# Fitting a nanobody to a BrnT family toxin

The surface our nanobody covers on this bacterial BrnT family toxin is made of a long N-terminal loop, part of a helix, and a strand with the loop leading into it. All the structures and outcomes that follow are model predictions, and none comes from an experiment.

Target: MMNWAQIAGFDWNEGNSRKNSEKHSVGQSEAEAIFFNEPLLVLEDSKHSQTEARLHALGETDDARLLHITFTLRHNDTLIRVISARDMHRKERAVYEQVKKDS

Starting nanobody: QVQLVESGGGLVQAGGSLRLSCAASGSSISTYIMGWYRQAPGKQRELVAAIVVTGKTGYGDFVKGRFTISRGNAKNTVYLQMNSLSVEDTAVYYCAAKEPTRPGAPYQYWGQGTQVTVSS

Predicted starting complex, target first:
Amino acid sequence: MMNWAQIAGFDWNEGNSRKNSEKHSVGQSEAEAIFFNEPLLVLEDSKHSQTEARLHALGETDDARLLHITFTLRHNDTLIRVISARDMHRKERAVYEQVKKDS
Amino acid sequence: QVQLVESGGGLVQAGGSLRLSCAASGSSISTYIMGWYRQAPGKQRELVAAIVVTGKTGYGDFVKGRFTISRGNAKNTVYLQMNSLSVEDTAVYYCAAKEPTRPGAPYQYWGQGTQVTVSS
Repeated sequence: MMNWAQIAGFDWNEGNSRKNSEKHSVGQSEAEAIFFNEPLLVLEDSKHSQTEARLHALGETDDARLLHITFTLRHNDTLIRVISARDMHRKERAVYEQVKKDS
Repeated sequence: QVQLVESGGGLVQAGGSLRLSCAASGSSISTYIMGWYRQAPGKQRELVAAIVVTGKTGYGDFVKGRFTISRGNAKNTVYLQMNSLSVEDTAVYYCAAKEPTRPGAPYQYWGQGTQVTVSS
């Protein structure tokens, strides 16, 4: 499990901000919002030998938009680097809605 | 419950240095995640540096080793040492604090900001 108390913020630059805005119509504030809201599901990648761990989040924005976010941690695991942010696929929504009911 | 007041901003020539201070009152900063943000006109506010309760630090990508965040718990003050400044560092710099209880939670307490202007 991640030590969320060590998360000090987000690592944005033009590369990841522009990519998500242009490709999926997800704004920077919108992507950040799912990390503030409940429930938030975080899944680690399946086993592999990579130097940068990737994580996947399913969460809800302030306007009830359901997002899937691929992210990693930077700077001694203190900053969230959003790699990709998009709407959830059908299977992801089904999993997420079940978690909301069980919460 | 914590008030934050920044100081140390001003006008500096490119290549120069400044040290910003953020004096806190009302609560001890030792239990907060402390951060420096900046905002230039017409731009989004962006993280410059942060220090978490354990002392680990994180920096915005643009910092590239030029800035250092530190804290003096005895003085209840957070510092930002800024070296090798360029015109692109011109912005209002804000000190911020948050409790380390939720992942990614927004910073709860903010100072009024201090202007840093870098001339070429």

Numbering runs sequentially along each chain, and residues belong to the nanobody unless marked as the target's. Each candidate is built on, and compared with, the best design so far: the incumbent.

## CDR3 and the flank of CDR2

Problem: If a candidate with P100E and R102Q were built, would it bind better than the starting design?

Solution: Probably not; it is predicted to fall short. In the starting CDR3 loop, Pro100 rests on target Ala5, and Arg102 forms a salt bridge with target Glu38. Removing a positive charge and adding a negative one may suit this acidic neighbor poorly, but the candidate cannot be placed reliably on the target.

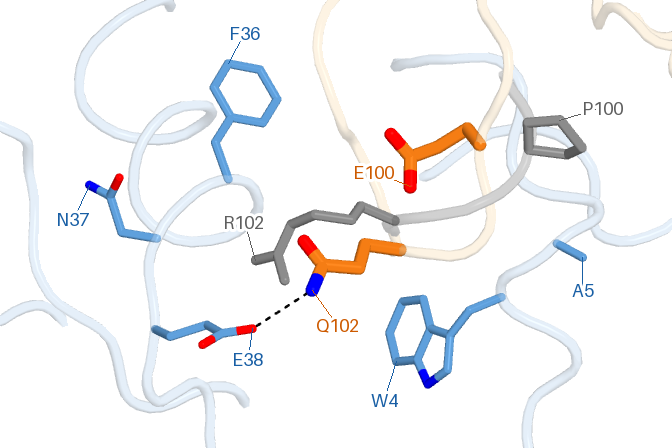
R102Q and P100E are shown with target Trp4, Ala5 and Glu38, with old side chains gray, new ones orange and target residues blue. Dashes in these pictures mark polar contacts in a single prediction; the discussion ignores those that don't recur across predictions.

Problem: Do P100W and A105F make this nanobody a weaker binder?

Solution: Yes, far weaker in the prediction. Pro100 lies against target Ala5, while Ala105 only grazes target Phe36. Two large aromatic rings may crowd CDR3, although no trustworthy complex emerges to show it.

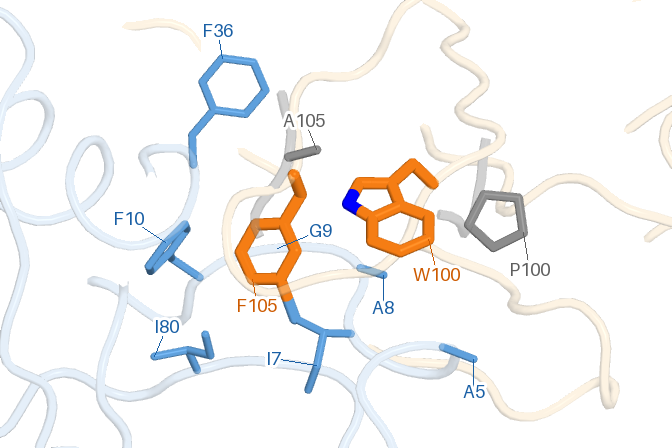
P100W and A105F appear with target Ala5, Ile7 and Phe36.

Problem: Evaluate G58H with P100I: better binder, worse binder, or equivalent?

Solution: A far worse binder, as modelled, with no settled position on the target. Gly58 in CDR2 sits lightly against target His75, Thr78 and Leu79. Histidine may need more room than exists there, or isoleucine may reshape CDR3 near target Ala5.

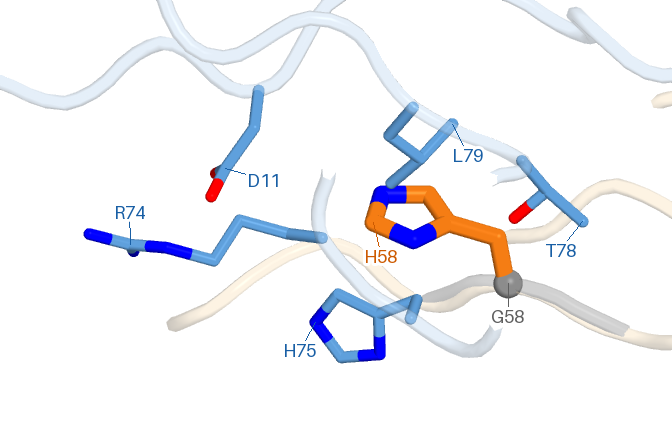
G58H is laid onto the earlier design's pose, near target His75, Thr78 and Leu79.

Problem: Is G104F a gain-of-affinity change?

Solution: Yes, predicted affinity improves. Gly104 in CDR3 hardly reaches the target, whereas phenylalanine settles against target Trp4, Ile7, Phe35, Leu40 and Ile80. Covering this hydrophobic patch probably explains the gain. Elsewhere, Lys56 meets target Asn76 and Asp61 meets target Asn13, while Arg102 stops packing against target Glu38. G104F is carried forward.

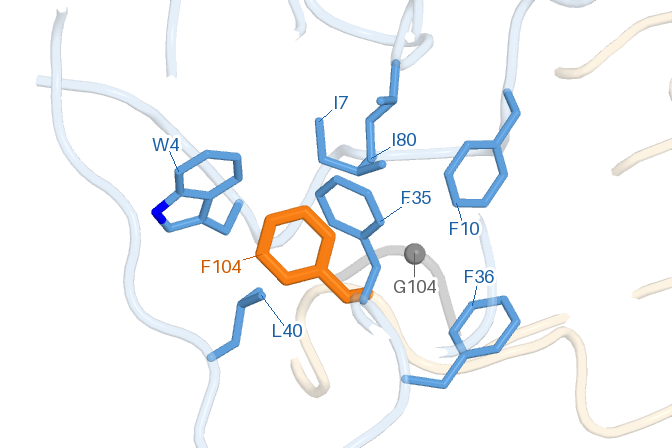
G104F is shown among target Trp4, Ile7, Phe35, Leu40 and Ile80.

Problem: For binding to the target, is P106T an upgrade or a downgrade?

Solution: A large predicted downgrade. The ring of Pro106 in CDR3 lies on target Phe36, a favorable pairing of proline and aromatic. Threonine is more polar and frees the backbone, which may be why the candidate finds no dependable fit.

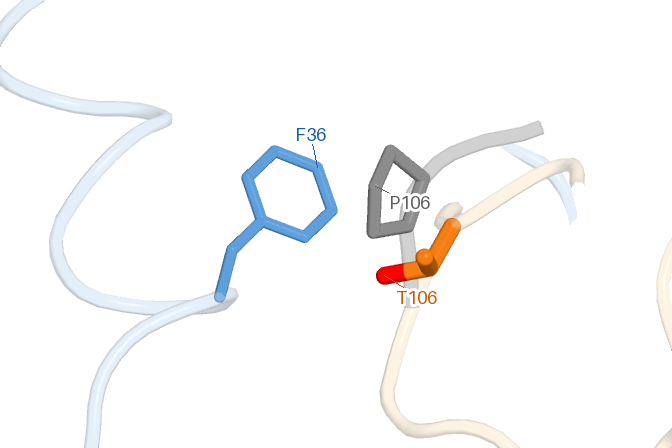
P106T appears beside target Phe36.

## CDR1, CDR2 and the target strand

Problem: Would a candidate carrying I33Y and G58F beat the incumbent at binding?

Solution: Probably not; it is expected to fall far short. Ile33 in CDR1 contacts target Ala8, and Gly58 faces the target strand. Either site may be too tight for an aromatic ring, but the new contacts are uncertain.

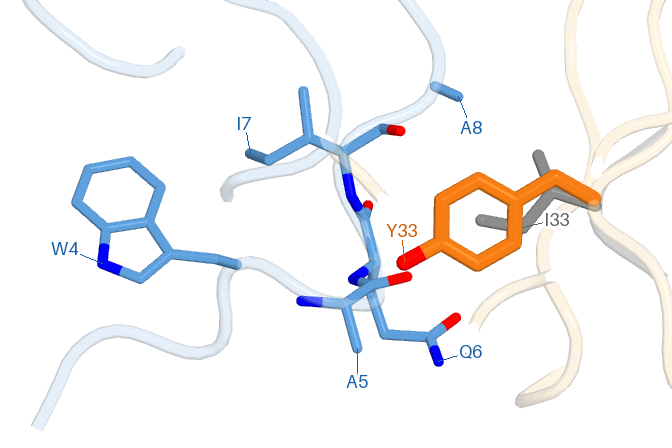
I33Y is laid onto the earlier design's pose, near target Gln6, Ile7 and Ala8.

Problem: Do G58I and P103W weaken binding?

Solution: Yes, predicted binding is much weaker, and no clear bound arrangement appears. Isoleucine adds branched bulk near target Thr78 and Leu79, while tryptophan replaces a CDR3 proline resting on target Trp4. Crowding and altered loop shape are both plausible causes.

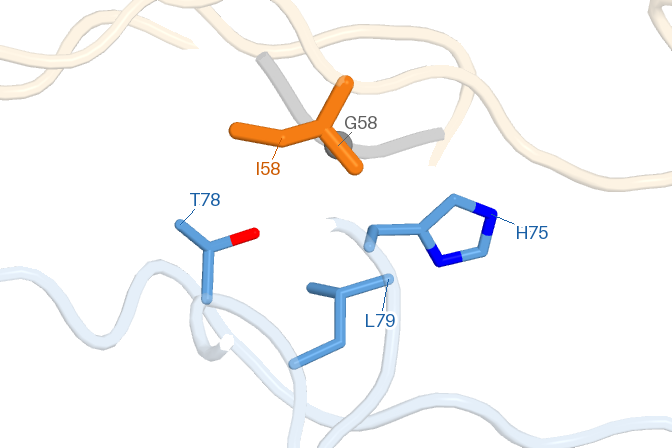
G58I is shown with target His75, Thr78 and Leu79.

Problem: Evaluate V52S with K56L: better, worse, or equivalent?

Solution: A worse binder, by prediction. In CDR2, Val52 nestles against target Gln6 and Thr78, and Lys56 against target Asn76. Serine offers less packing surface, and leucine may suit a polar neighbor less well than lysine does. The candidate's placement is too doubtful to check either idea.

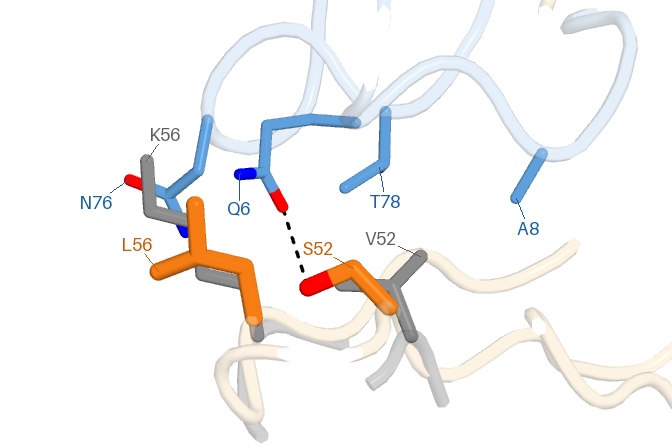
K56L and V52S appear with target Gln6, Asn76 and Thr78.

Problem: Does A50F bring a gain in affinity?

Solution: No, it reduces computed affinity. Ala50 in CDR2 just brushes target Ala8, and phenylalanine reaches target Ala8, Thr78 and Leu79. Yet Leu47, Val52 and Lys56 lose their contacts with target Leu79, Thr78 and Asn76, respectively. The ring seems to win its place by displacing its neighbors.

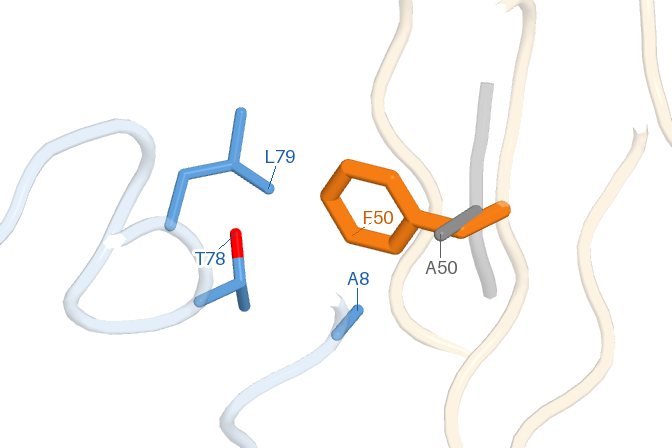
A50F is shown with target Ala8, Thr78 and Leu79.

## The aromatic patch and the N-terminal loop

Problem: Is F104P an upgrade or a downgrade for binding?

Solution: A large predicted upgrade. Proline keeps contact with target Trp4 and Ile7, and trades target Phe35, Leu40 and Ile80 for Phe36. Pro103 leaves target Trp4, while Arg102 now lies against target Trp4 and Ala5 and hydrogen-bonds to target Asn3. Proline may hold the loop in a better shape while still supplying nonpolar surface. This candidate becomes the incumbent.

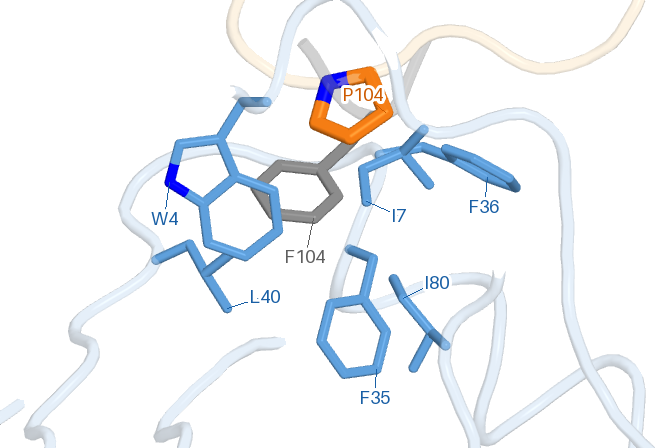
F104P appears among target Trp4, Ile7, Phe35 and Phe36.

Problem: Assuming the A105Y candidate were built, would it outbind the incumbent?

Solution: Probably not; its modelled binding falls short. Like alanine, tyrosine only skims target Phe36, so the larger side chain adds little. The hydrogen bond from Arg102 to target Asn3 also disappears, which may contribute to the loss.

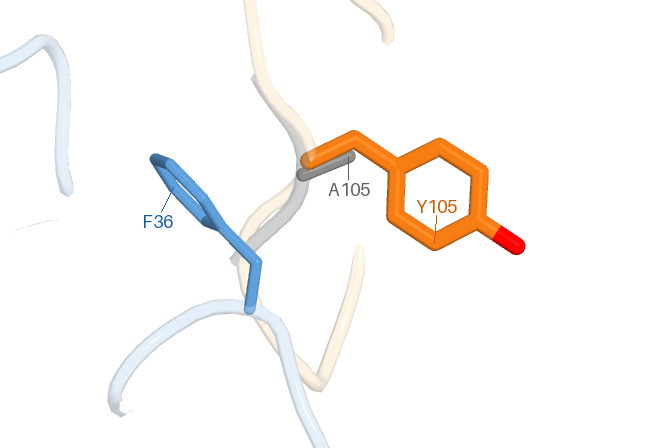
A105Y is shown beside target Phe36.

Problem: Do I33Q and T54K make a weaker binder?

Solution: Yes, a far weaker one is predicted. Ile33 now sits against target Gln6 and Ala8, and Thr54 in CDR2 also meets target Gln6. Long, flexible polar side chains may fit here less well than compact branched ones, though there is no reliable complex to inspect.

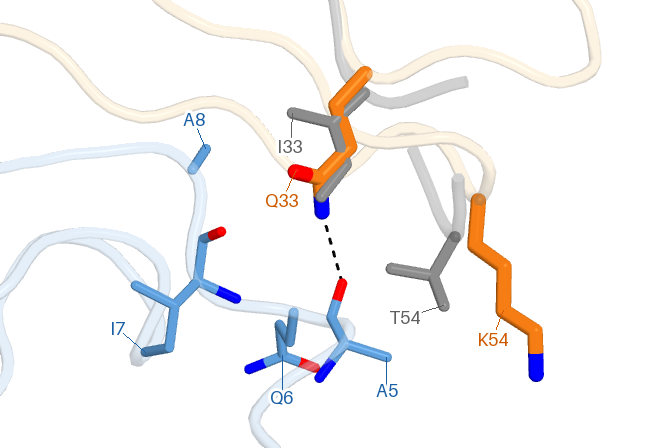
I33Q and T54K appear with target Gln6 and Ala8.

## The helix edge and the target's backbone

Problem: Evaluate P100G with P106R: better binder, worse binder, or equivalent?

Solution: A better binder, as computed. Arg106 preserves the contact with target Phe36 and adds a salt bridge to target Asp62. Gly100 retains only a light touch on target Ala5, and target Gln6 loses its packing with Ile33 and its backbone hydrogen bond with Val53. The salt bridge is an attractive explanation, but glycine's flexibility could also matter. Both changes are carried forward.

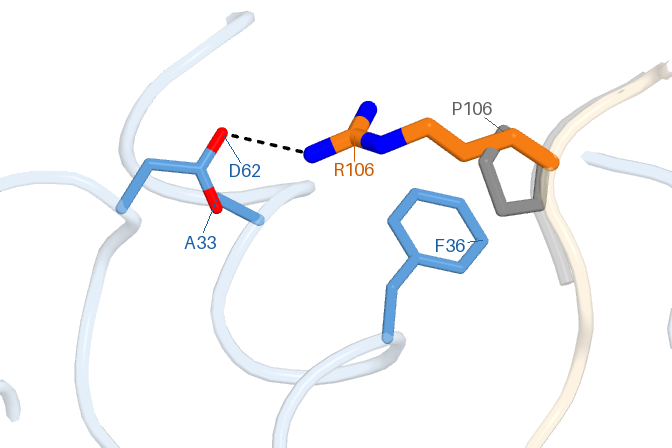
P106R is shown with target Ala33, Phe36 and Asp62.

Problem: Is Y59K with G100N a gain-of-affinity pair?

Solution: No, predicted affinity drops. Lys59 in CDR2 keeps the backbone hydrogen bond that tyrosine makes to target His75, and Asn100 restores packing against target Ala5. These contacts do not explain the loss.

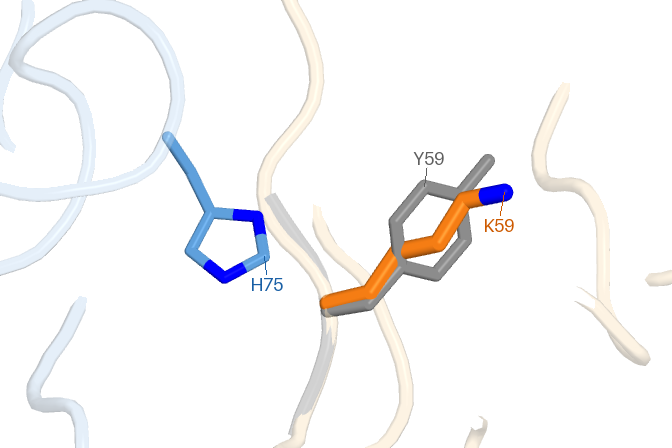
Y59K appears beside target His75.

Problem: For binding, is R106L an upgrade or a downgrade?

Solution: A steep downgrade in the prediction. Leucine still rests on target Phe36 but cannot pair with target Asp62. Although Asp61 gains a hydrogen bond to target Asn13, Lys98, Arg102 and Pro103 lose their packing against target Ala8, Trp4 and Glu38, respectively. This single change suggests that arginine's charge and reach help seat the whole of CDR3.

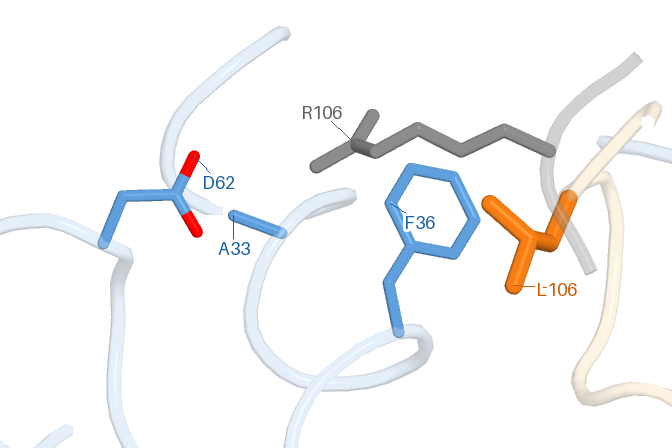
R106L is shown with target Ala33, Phe36 and Asp62.

Problem: Would a Y107F candidate beat the incumbent at binding?

Solution: Probably not; it is expected to bind less well. Tyr107 in CDR3 presses against target Ala8 and hydrogen-bonds to its backbone. Phenylalanine lacks the hydroxyl, loses that bond and makes only faint contact. The hydroxyl appears to hold the ring in place.

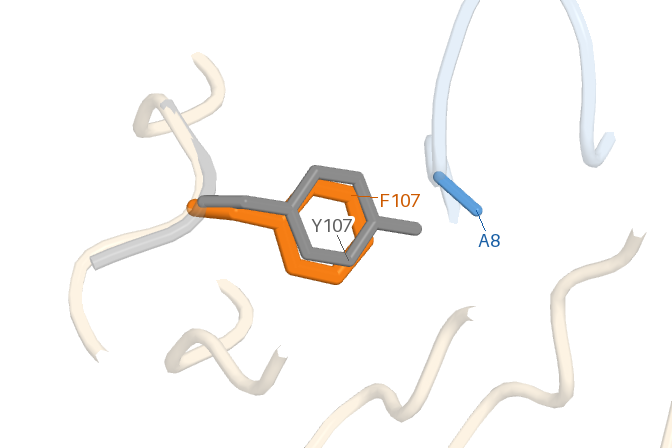
Y107F appears beside target Ala8.

## The tip of CDR3

Problem: Do P104A and R106S make this nanobody a weaker binder?

Solution: Yes, much weaker as modelled. Ala104 contacts target Phe10 and Phe36 but gives up target Trp4 and Ile7. Ser106 loses the salt bridge and scarcely reaches target Phe36. Lys98, Arg102 and Pro103 lose packing too, and new contacts from Ile33, Lys98 and Gly100 around target Trp4 and Ala5 apparently do not compensate.

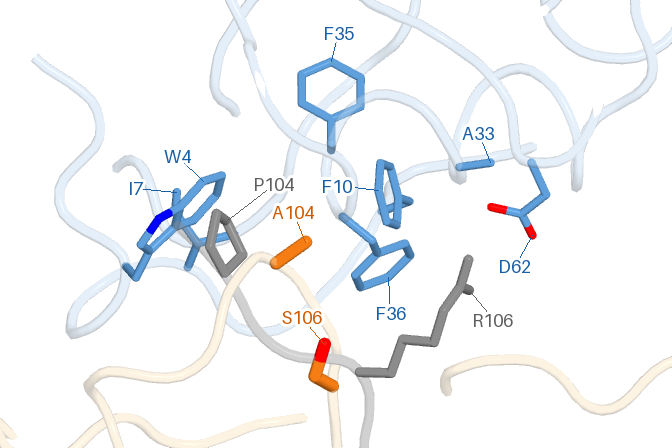
P104A and R106S are shown with target Trp4, Ile7, Phe10, Phe36 and Asp62.

Problem: Evaluate P104S: better, worse, or equivalent?

Solution: A far worse binder, by prediction. Where proline fits against target Trp4, Ile7 and Phe36, serine merely grazes the patch. Pro103 shifts from target Glu38 to target Trp4, Arg102 leaves that tryptophan, and Lys98 loses its packing against target Ala8. A small polar residue probably supplies neither the nonpolar surface nor the backbone restraint of proline.

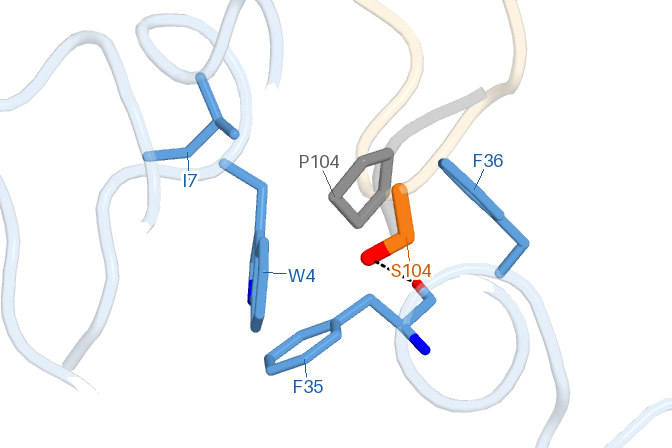
P104S appears with target Trp4, Ile7, Phe35 and Phe36.

## The whole interface

The best design overall carries P100G, G104P and P106R relative to the start. It is predicted to bind far better than the starting nanobody, and its interface is modelled with confidence.

Final nanobody: QVQLVESGGGLVQAGGSLRLSCAASGSSISTYIMGWYRQAPGKQRELVAAIVVTGKTGYGDFVKGRFTISRGNAKNTVYLQMNSLSVEDTAVYYCAAKEGTRPPARYQYWGQGTQVTVSS

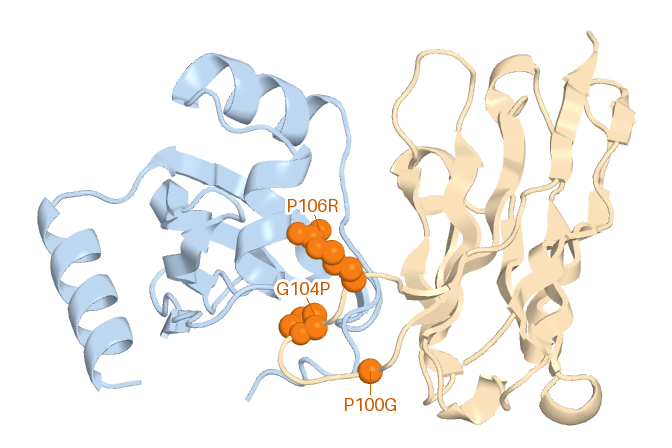
The final complex shows the target in pale blue and the binder in pale orange, with side chains that differ from the start as orange spheres.

So what does this target want? The predictions favor a nonpolar residue at binder position 104, against the hydrophobic patch around target Trp4 and Ile7. Phenylalanine improves on glycine, and proline does far better again. At position 106 they favor arginine, tested alongside Gly100, which can both lie on target Phe36 and pair with target Asp62. At position 107 they favor tyrosine, whose hydroxyl reaches the backbone of target Ala8.

Around these positions, the favored design keeps Lys98 bonded to the backbone of target Ile7, Ile33 on target Ala8, and Leu47 and Val52 against the target strand.

The predictions discourage serine at 104, threonine or leucine at 106, phenylalanine at 50 and tyrosine at 105. Candidates that enlarge Gly58, replace Ile33 or put larger side chains at 100 also lose, though always with a second change, so those warnings are less certain. Added bulk tends to fare poorly unless it has a hydrophobic patch to cover and room to do so.